The target was a ubiquitin-like domain-containing protein from Cyprinoidei, or possibly one domain of it. Its binding site ran across exposed strands, the neighboring helices and loops, and the C-terminal tail.

Target sequence: MEKTYQVIVVGIQDKKRVIDVADSEEEFKNMTVEKFKEKLAEKLPKEASDLSELRLFYTTKQLKDTDKFSDYGIKNNATFFVVFRLPGGR

Starting antibody Fv: VH: QVQLQQSGGGSVKPGGSLKLSCSASGFTFSDSHMSWVRQTPEKRLEWVASMYAPYLAVYPDTVKGRFTISRDTVKNIVYLQMSSLRSEDTAMYYCVREEGGYNYWGQGTTVTVSS VL: DVLLTQTPLSLPVSLGEQASISCRSSQSIVGRYGFTFLEWYLQKPGQSPKLLIYKADKRFSGVPDRFSGSGSGTDFTLKISRVEAEDLGIYYCFQDGDPPPTFGGGTKLEIK

Co-folded model of the target and the binder:
Amino acid sequence: MEKTYQVIVVGIQDKKRVIDVADSEEEFKNMTVEKFKEKLAEKLPKEASDLSELRLFYTTKQLKDTDKFSDYGIKNNATFFVVFRLPGGR
Amino acid sequence: QVQLQQSGGGSVKPGGSLKLSCSASGFTFSDSHMSWVRQTPEKRLEWVASMYAPYLAVYPDTVKGRFTISRDTVKNIVYLQMSSLRSEDTAMYYCVREEGGYNYWGQGTTVTVSS
Amino acid sequence: DVLLTQTPLSLPVSLGEQASISCRSSQSIVGRYGFTFLEWYLQKPGQSPKLLIYKADKRFSGVPDRFSGSGSGTDFTLKISRVEAEDLGIYYCFQDGDPPPTFGGGTKLEIK
């Protein structure tokens, strides 16, 4: 019996979006931030098409691409905030 | 013209509190990311807080729980509330606008924490 | 945390000479899509730092073209082709590609 592990993503067009991450706790805990960003791009291609231009936050910390969800104590139904980088040079 | 005018600061004893202010003009404040960066007496630069629009606050572990960044989008002011101050918090504190980098810096406000 | 090591710590030059400042990161800060969020700042005596270079090699608005940035991966360089008196001060590299954002220790550019 497999269970769907999810996160809630906030900051794309002022909507909360539920993103399926994994079908087991082990896969969820070992999910890297980088791999999650790939899943986010697959499910929200318009908003996440430039993965290098977005930041992900959990609570008060920015998530490192190489870290796992377990490195932050991220649990099922955790909330992530997305912030897009602004253009530079002005 | 982008302008960041800082106020607040001063000397306090360890364990004390201060609130820094940074008044912004010349850009759309409500859409902007603002940060606080401090410069120690040894001239090291350290990031200490960010406010990502609209109200997402982020901190390093060194100040988490002691410092609070906030803003007033009516008055266009970003604040840094500092509490439980330690001698290692002695620094020049800069407010900065972040847009592809810290592209505009305030003039700096000195905070001294000593017995 | 990413440690940025700048060399040299102090760089004496004559006016009109070329200067080169190195910044080495403790790990790669190039994102998997090729963007590098590495910046260079100049702090002149008695002033706030000012942005010179962003995304490793792009000059900020109003920065003279004698300033150039280069590098990728872990090794980055700021070059000043002809040093002028207004270029003197402390140069900092900075990364915001791998949180938390961190600064290098600084390189003081001064007259020989």
């Amino acid at each position: 019996m497999e269970k769907t592990y999810q996160v809630i993503v906030v900051g794309i067009q002022d909507k909360k979006r539920v993103i399926d991450v994994a079908d087991s706790e082990e896969e969820f805990k070992n999910m890297t931030v980088e791999k999650f960003k790939e899943k986010l791009a697959e499910k929200l291609p318009k908003e996440a098409s430039d993965l290098s231009e977005l930041r992900l936050f959990y609570t008060t910390k920015q998530l490192k691409d190489t870290d796992k969800f377990s490195d932050y104590g991220i649990k099922n139904n955790a909330t992530f905030f997305v912030v897009f980088r602004l253009p530079g040079g002005r | 013209q982008v302008q960041l005018q800082q106020s607040g600061g001063g000397s306090v004893k360890p364990g004390g509190s201060l609130k820094l202010s940074c008044s912004a003009s010349g850009f759309t404040f409500s859409d902007s990311h603002m940060s606080w960066v401090r410069q120690t007496p040894e001239k090291r630069l350290e990031w200490v807080a960010s406010m990502y629009a609209p109200y997402l606050a982020v901190y390093p572990d060194t100040v988490k729980g002691r410092f609070t960044i906030s803003r007033d989008t009516v008055k266009n002011i970003v604040y840094l509330q500092m509490s439980s101050l330690r001698s290692e918090d002695t620094a020049m504190y800069y407010c900065v606008r972040e847009e592809g980098g810290y592209n505009y810096w305030g003039q700096g406000t000195t905070v001294t924490v000593s017995s | 945390d990413v440690l940025l090591t700048q060399t040299p710590l102090s760089l004496p030059v004559s006016l009109g000479e070329q200067a080169s400042i190195s910044c080495r990161s403790s790990q790669s800060i190039v994102g998997r899509y090729g963007f590098t969020f590495l910046e260079w700042y100049l702090q002149k005596p008695g002033q706030s730092p000012k942005l010179l270079i962003y995304k490793a090699d792009k000059r900020f608005s109003g920065v003279p073209d004698r300033f150039s940035g280069s590098g990728s991966g872990t090794d980055f360089t700021l070059k000043i082709s002809r040093v002028e008196a207004e270029d003197l001060g402390i140069y900092y590299c900075f990364q915001d590609g791998d949180p938390p954002p961190t600064f290098g220790g600084g390189t003081k550019l001064e007259i020989k």

All structures and binding effects described here were predicted by computation, and none was measured. Residues are numbered sequentially along each chain. Each trial began from the best design so far and was compared with it.

Trial 1 made light-chain Phe37Tyr in CDR-L1, for a predicted gain. Phenylalanine had touched target Ser52 and Arg85, whereas tyrosine kept only Arg85. Elsewhere, heavy-chain Tyr59 formed a backbone hydrogen bond with target Thr60, which may have helped offset lost salt bridges to target Glu34 and Glu53. The mutation was kept.

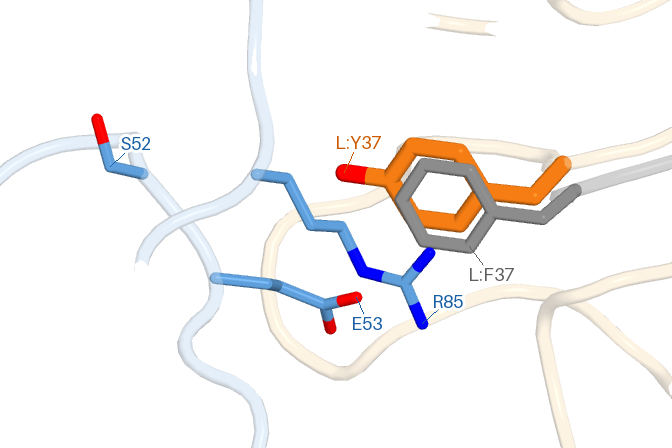
Light-chain Phe37Tyr, with the old side chain gray, the new one orange, and target Ser52, Glu53 and Arg85 blue. In every panel, a dashed line is a polar contact in that particular model; the text goes by what most predictions agree on, which may be fewer bonds.

In trial 2, light-chain Tyr37Val had a negative predicted effect. Valine still reached target Arg85, but the heavy-chain backbone bond to target Thr60 disappeared. Tyrosine stayed, its advantage perhaps lying in how it seated the whole antibody.

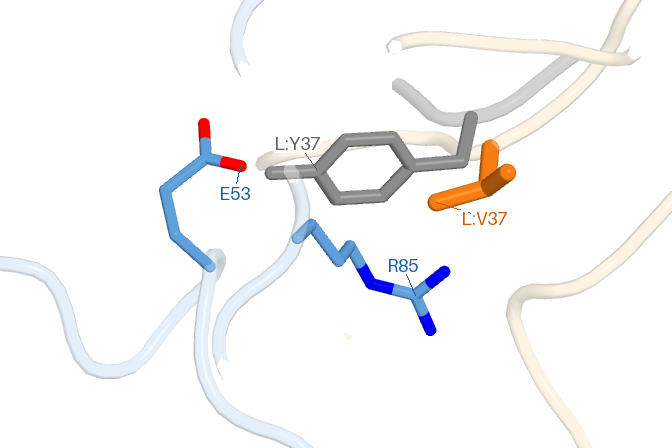
Light-chain Tyr37Val beside target Glu53 and Arg85.

Trial 3, heavy-chain Leu56Tyr + light-chain Gly97Asp, left the prediction essentially unchanged. Like leucine, the CDR-H2 tyrosine lay against target Phe57 and Phe81, and it added a hydrogen bond to the target Thr59 backbone. Light-chain position 97 only grazed target Arg85 in either form. Neither mutation was kept.

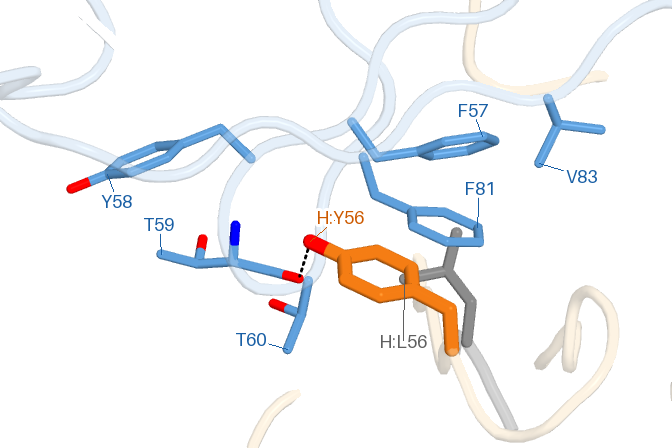
Heavy-chain Leu56Tyr among target Phe57, Thr59 and Phe81.

Light-chain Gly31Ala + Asp96Lys, in trial 4, produced a large predicted loss. Position 31 had no lasting target contact before or after. In CDR-L3, lysine preserved a backbone hydrogen bond to target Arg85 but gave up aspartate's salt bridge to target Arg55. A positive charge facing these arginines was the likelier cause, though it was not tested alone.

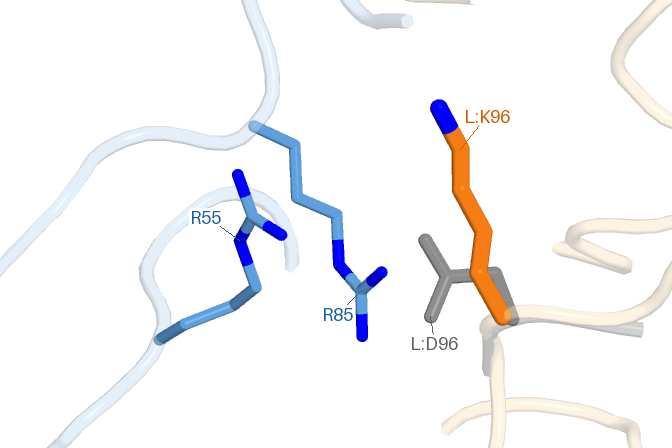
Light-chain Asp96Lys with target Arg55 and Arg85.

Trial 5 combined heavy-chain Ala57Ser + light-chain Tyr37Phe, and the predicted effect was negative. Heavy-chain position 57 remained at the fringe of the interface. Phenylalanine recovered its contact with target Ser52, while heavy-chain Tyr59 lost its bond to target Thr60, consistent with a reversal of trial 1.

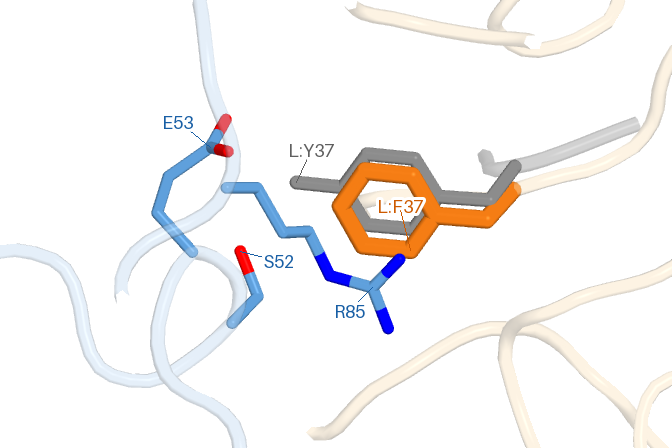
Light-chain Tyr37Phe near target Ser52, Glu53 and Arg85.

In trial 6, heavy-chain His33Leu + light-chain Tyr33Asp brought a large predicted loss. The CDR-H1 leucine touched target Leu86, as histidine had. The light-chain tyrosine had covered target Leu51 and Ser52, whereas aspartate hydrogen-bonded to Ser52, left Leu51 and sat close to target Glu53. Repulsion and lost hydrophobic contact may have outweighed the new bonds.

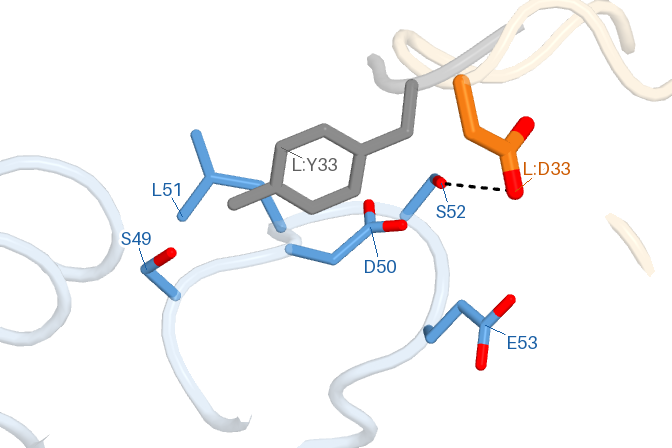
Light-chain Tyr33Asp beside target Leu51, Ser52 and Glu53.

For light-chain Tyr37Phe + Lys55Phe, trial 7, the predicted effect was strongly negative. Phe37 contacted target Glu53 as well as Arg85, and Phe55 in CDR-L2 rested on target Pro87, which lysine had only brushed. These contacts did not explain the loss.

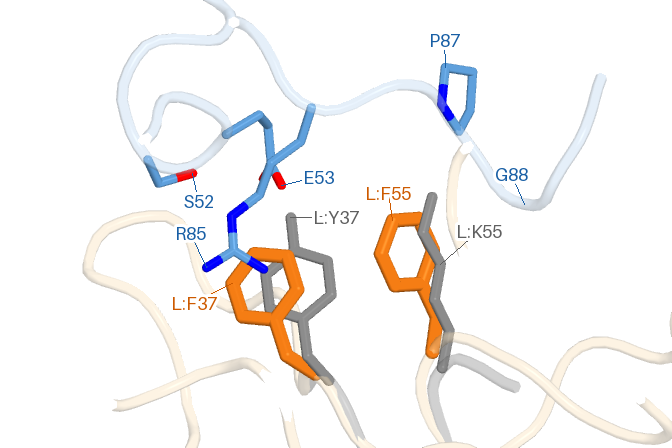
Light-chain Tyr37Phe + Lys55Phe with target Glu53, Arg85 and Pro87.

Trial 8 paired heavy-chain Val58Lys + light-chain Phe60Tyr and gave a large predicted loss. Valine had fitted against target Phe57, Thr60 and Lys61, whereas lysine kept Phe57 and bonded to the target backbone at Thr59 and Thr60. The CDR-L2 tyrosine held target Gly89 but lost Arg90. The antibody shifted, breaking the links from heavy-chain Tyr59 and Asp61 to target Thr60 and Lys61, a disruption that plausibly contributed.

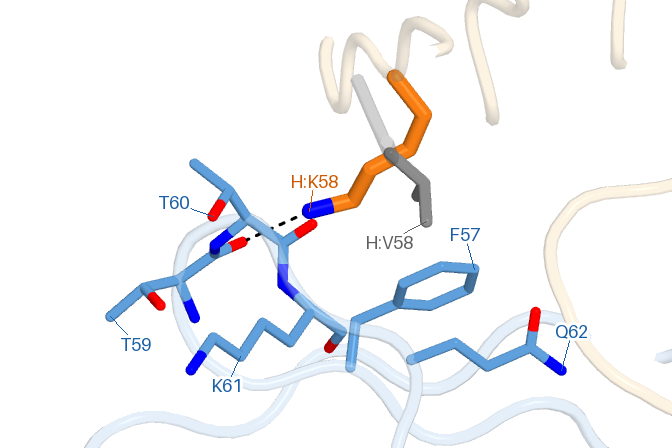
Heavy-chain Val58Lys among target Phe57, Thr59, Thr60 and Lys61.

Heavy-chain Ala57Val + light-chain Asp96Tyr followed in trial 9, with a strongly negative predicted effect. Alanine had scarcely reached target Thr59 and Thr60, while aspartate had paired with target Arg55. The new complex could not be modelled reliably, so its contacts were unknown.

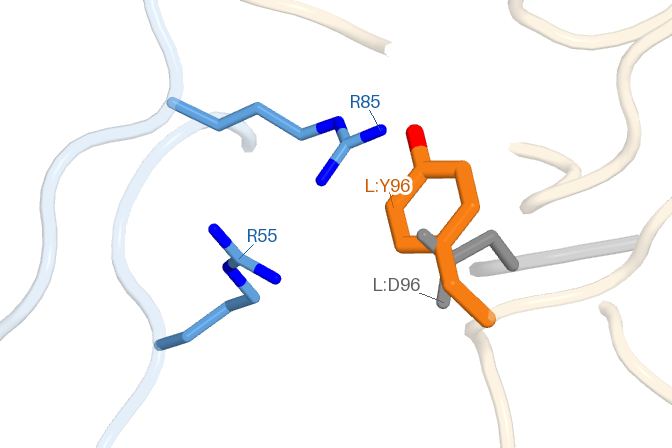
Light-chain Asp96Tyr with target Arg55 and Arg85.

Trial 10 tested light-chain Arg32Ser, and the result was a predicted loss. The CDR-L1 arginine had lain loosely by target Glu34, Lys37 and Glu38. Serine bonded to target Asp65 instead, and heavy-chain contacts with target Phe81, Thr60 and Lys61 were lost. Arginine's attraction to the acidic helix may have helped orient the antibody.

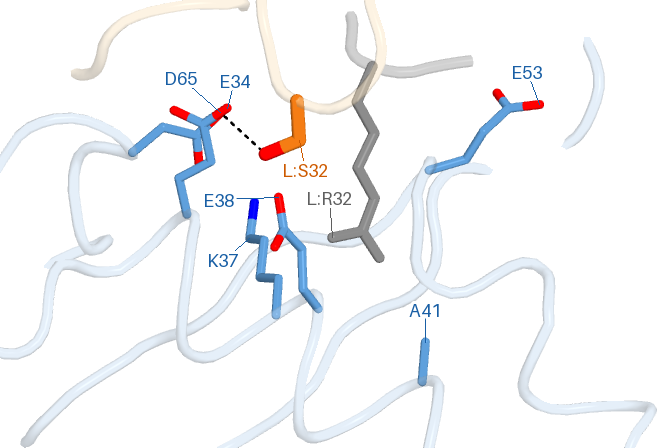
Light-chain Arg32Ser with target Glu34, Lys37, Glu38 and Asp65.

In trial 11, light-chain Asp96Tyr alone caused a large predicted loss. Tyrosine leaned on target Arg85, but the backbone bond to that residue and the salt bridge to target Arg55 were gone, and the antibody moved. This isolated the importance of Asp96 and suggested that a bulky neutral ring could not replace a small acid beside these arginines.

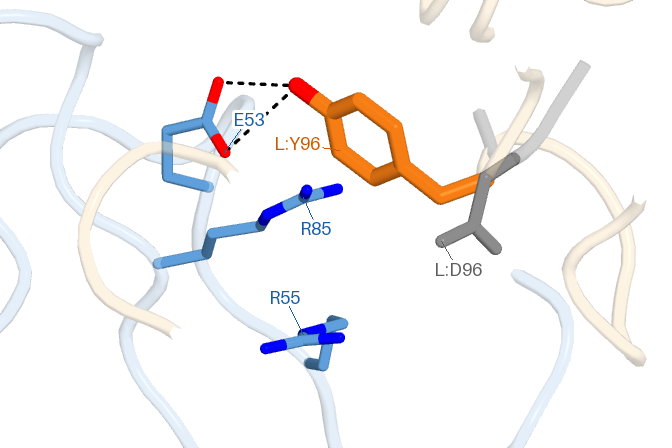
Light-chain Asp96Tyr beside target Glu53, Arg55 and Arg85.

The predicted effect of trial 12, heavy-chain Leu56Lys + light-chain Tyr54Val, was negative. Lysine maintained the packing against target Phe57 and Phe81 and bonded to the target Thr59 backbone. The framework tyrosine had spanned target Gly88 and Gly89, but valine reached only Gly89, and light-chain Phe60 lost target Arg90. Thinner coverage of the tail was one possible cause.

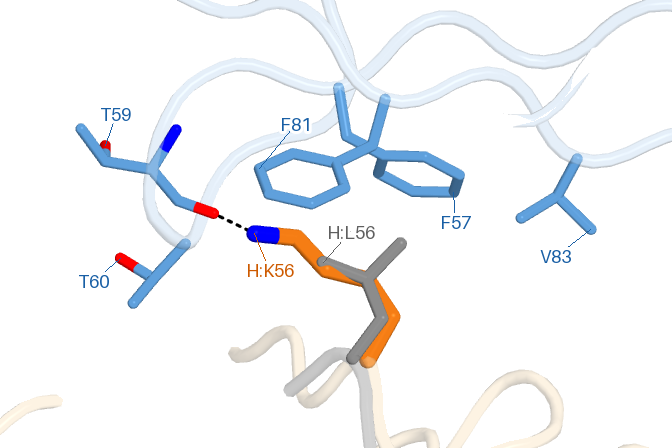
Heavy-chain Leu56Lys among target Phe57, Thr59 and Phe81.

Trial 13 introduced heavy-chain Tyr55Arg + Leu56Val and yielded a predicted gain. Neither residue at position 55 touched the target steadily, and valine met target Phe57 and Phe81 as leucine had. Nearby, heavy-chain Tyr52 gained a hydrogen bond to target Arg55, so CDR-H2 may have settled more favorably. Both mutations were carried forward, their separate effects unknown.

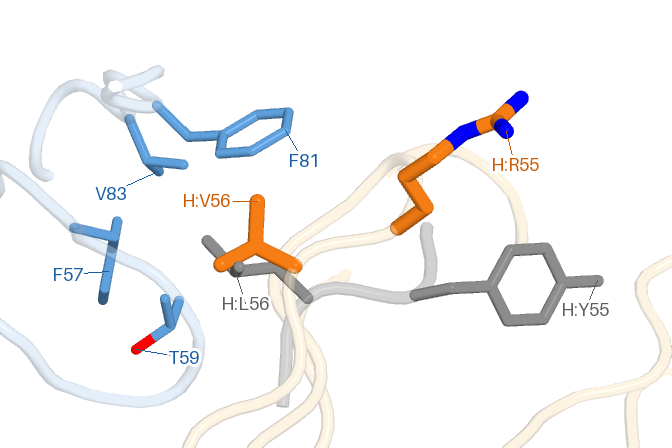
Heavy-chain Tyr55Arg + Leu56Val with target Phe57, Thr59, Phe81 and Val83.

With heavy-chain Tyr59Asp + Gly100Leu, trial 14 showed a large predicted loss. Aspartate gave up tyrosine's packing and backbone bond with target Thr60, and heavy-chain Val58 lost that residue too. The CDR-H3 leucine made firmer contact with target Gly88 than glycine had, but other heavy-chain contacts with target Leu86 and Arg90 vanished. Either disturbance could have been responsible.

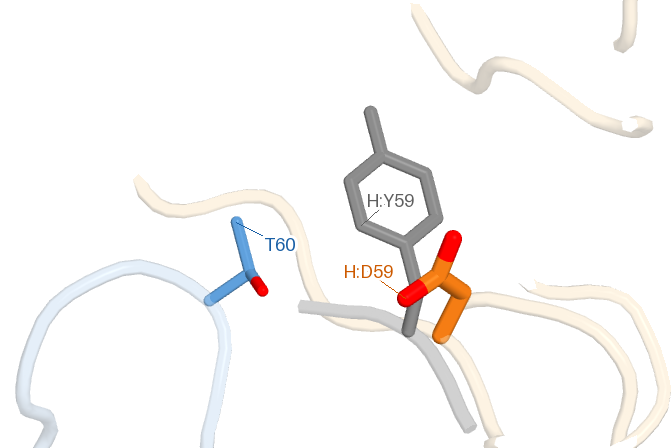
Heavy-chain Tyr59Asp beside target Thr60.

Heavy-chain Tyr102Thr, in trial 15, had a negative predicted effect. Neither side chain made steady target contact, yet heavy-chain Glu98 lost its salt bridge to target Arg55, and its neighbor Glu99 left target Leu86. The ring may have supported the shape of CDR-H3.

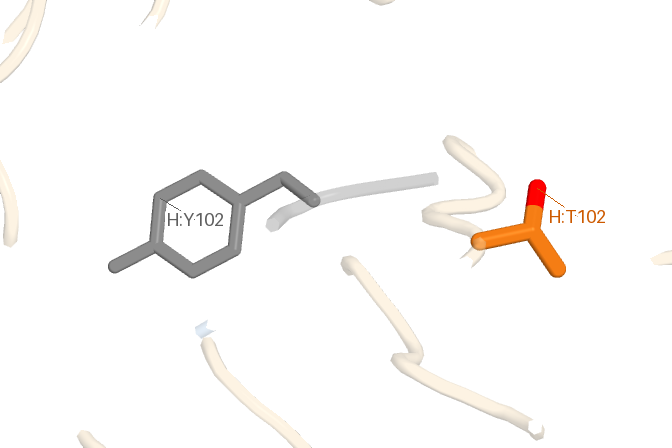
Heavy-chain Tyr102Thr, with the old binder laid onto the new pose and no target residue near enough to draw.

Trial 16 made heavy-chain Glu98Ala + Gly100Thr, and the predicted effect was positive. Alanine traded the salt bridge to target Arg55 for packing against target Arg90, and threonine settled on target Gly88, which glycine had only skimmed. Heavy-chain Gly101 formed a backbone hydrogen bond with that same residue, and heavy-chain Tyr102 met target Arg90. A closer fit around the tail probably repaid the lost bridge. The mutations were kept as a pair.

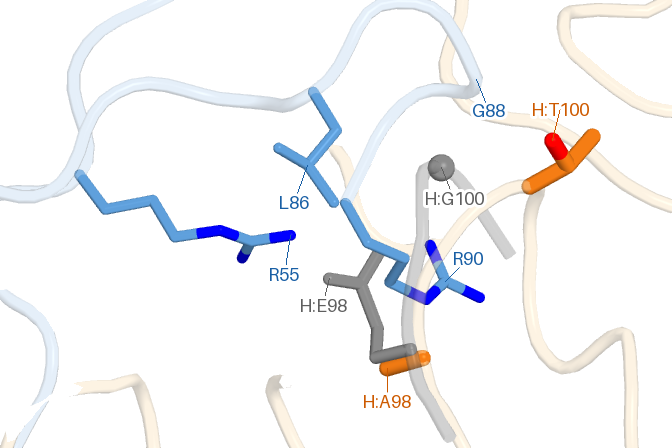
Heavy-chain Glu98Ala + Gly100Thr with target Arg55, Leu86, Gly88 and Arg90.

The best design overall carried light-chain Phe37Tyr and heavy-chain Tyr55Arg + Leu56Val + Glu98Ala + Gly100Thr. It showed a large predicted gain over the start, and its interface was modelled with confidence.

Final sequence: VH: QVQLQQSGGGSVKPGGSLKLSCSASGFTFSDSHMSWVRQTPEKRLEWVASMYAPRVAVYPDTVKGRFTISRDTVKNIVYLQMSSLRSEDTAMYYCVRAETGYNYWGQGTTVTVSS VL: DVLLTQTPLSLPVSLGEQASISCRSSQSIVGRYGFTYLEWYLQKPGQSPKLLIYKADKRFSGVPDRFSGSGSGTDFTLKISRVEAEDLGIYYCFQDGDPPPTFGGGTKLEIK

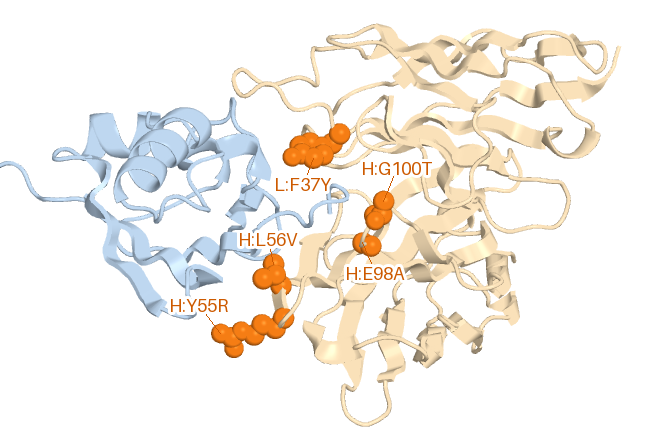
The whole final complex, with the target pale blue, the binder pale orange, and side chains that differ from the start as orange spheres.

Against this target, the predictions favored a small acid at light-chain position 96, where aspartate ultimately paired with target Arg55, Arg85 and Arg90. In CDR-L1 they favored Arg32 facing target Glu34 and Glu38, Tyr33 over target Leu51, and Tyr37 rather than phenylalanine or valine beside target Arg85.

On the heavy chain, the favored designs covered the hydrophobic patch around target Phe57 with Tyr52, Val56 and Val58, although position 56 kept its packing with varied side chains. Heavy-chain Tyr59 and Asp61 held the loop at target Thr60 and Lys61. The target's tail was best accommodated by compact heavy-chain Ala98 and Thr100 together, alongside aromatic heavy-chain Tyr102 and light-chain Tyr54.

The predictions argued most clearly against replacing light-chain Asp96, and also against shrinking light-chain Arg32, light-chain Tyr37 or heavy-chain Tyr102. On the weaker evidence of paired mutations, they disfavored aspartate at light-chain 33 or heavy-chain 59, lysine at heavy-chain 58, and phenylalanine at light-chain 55.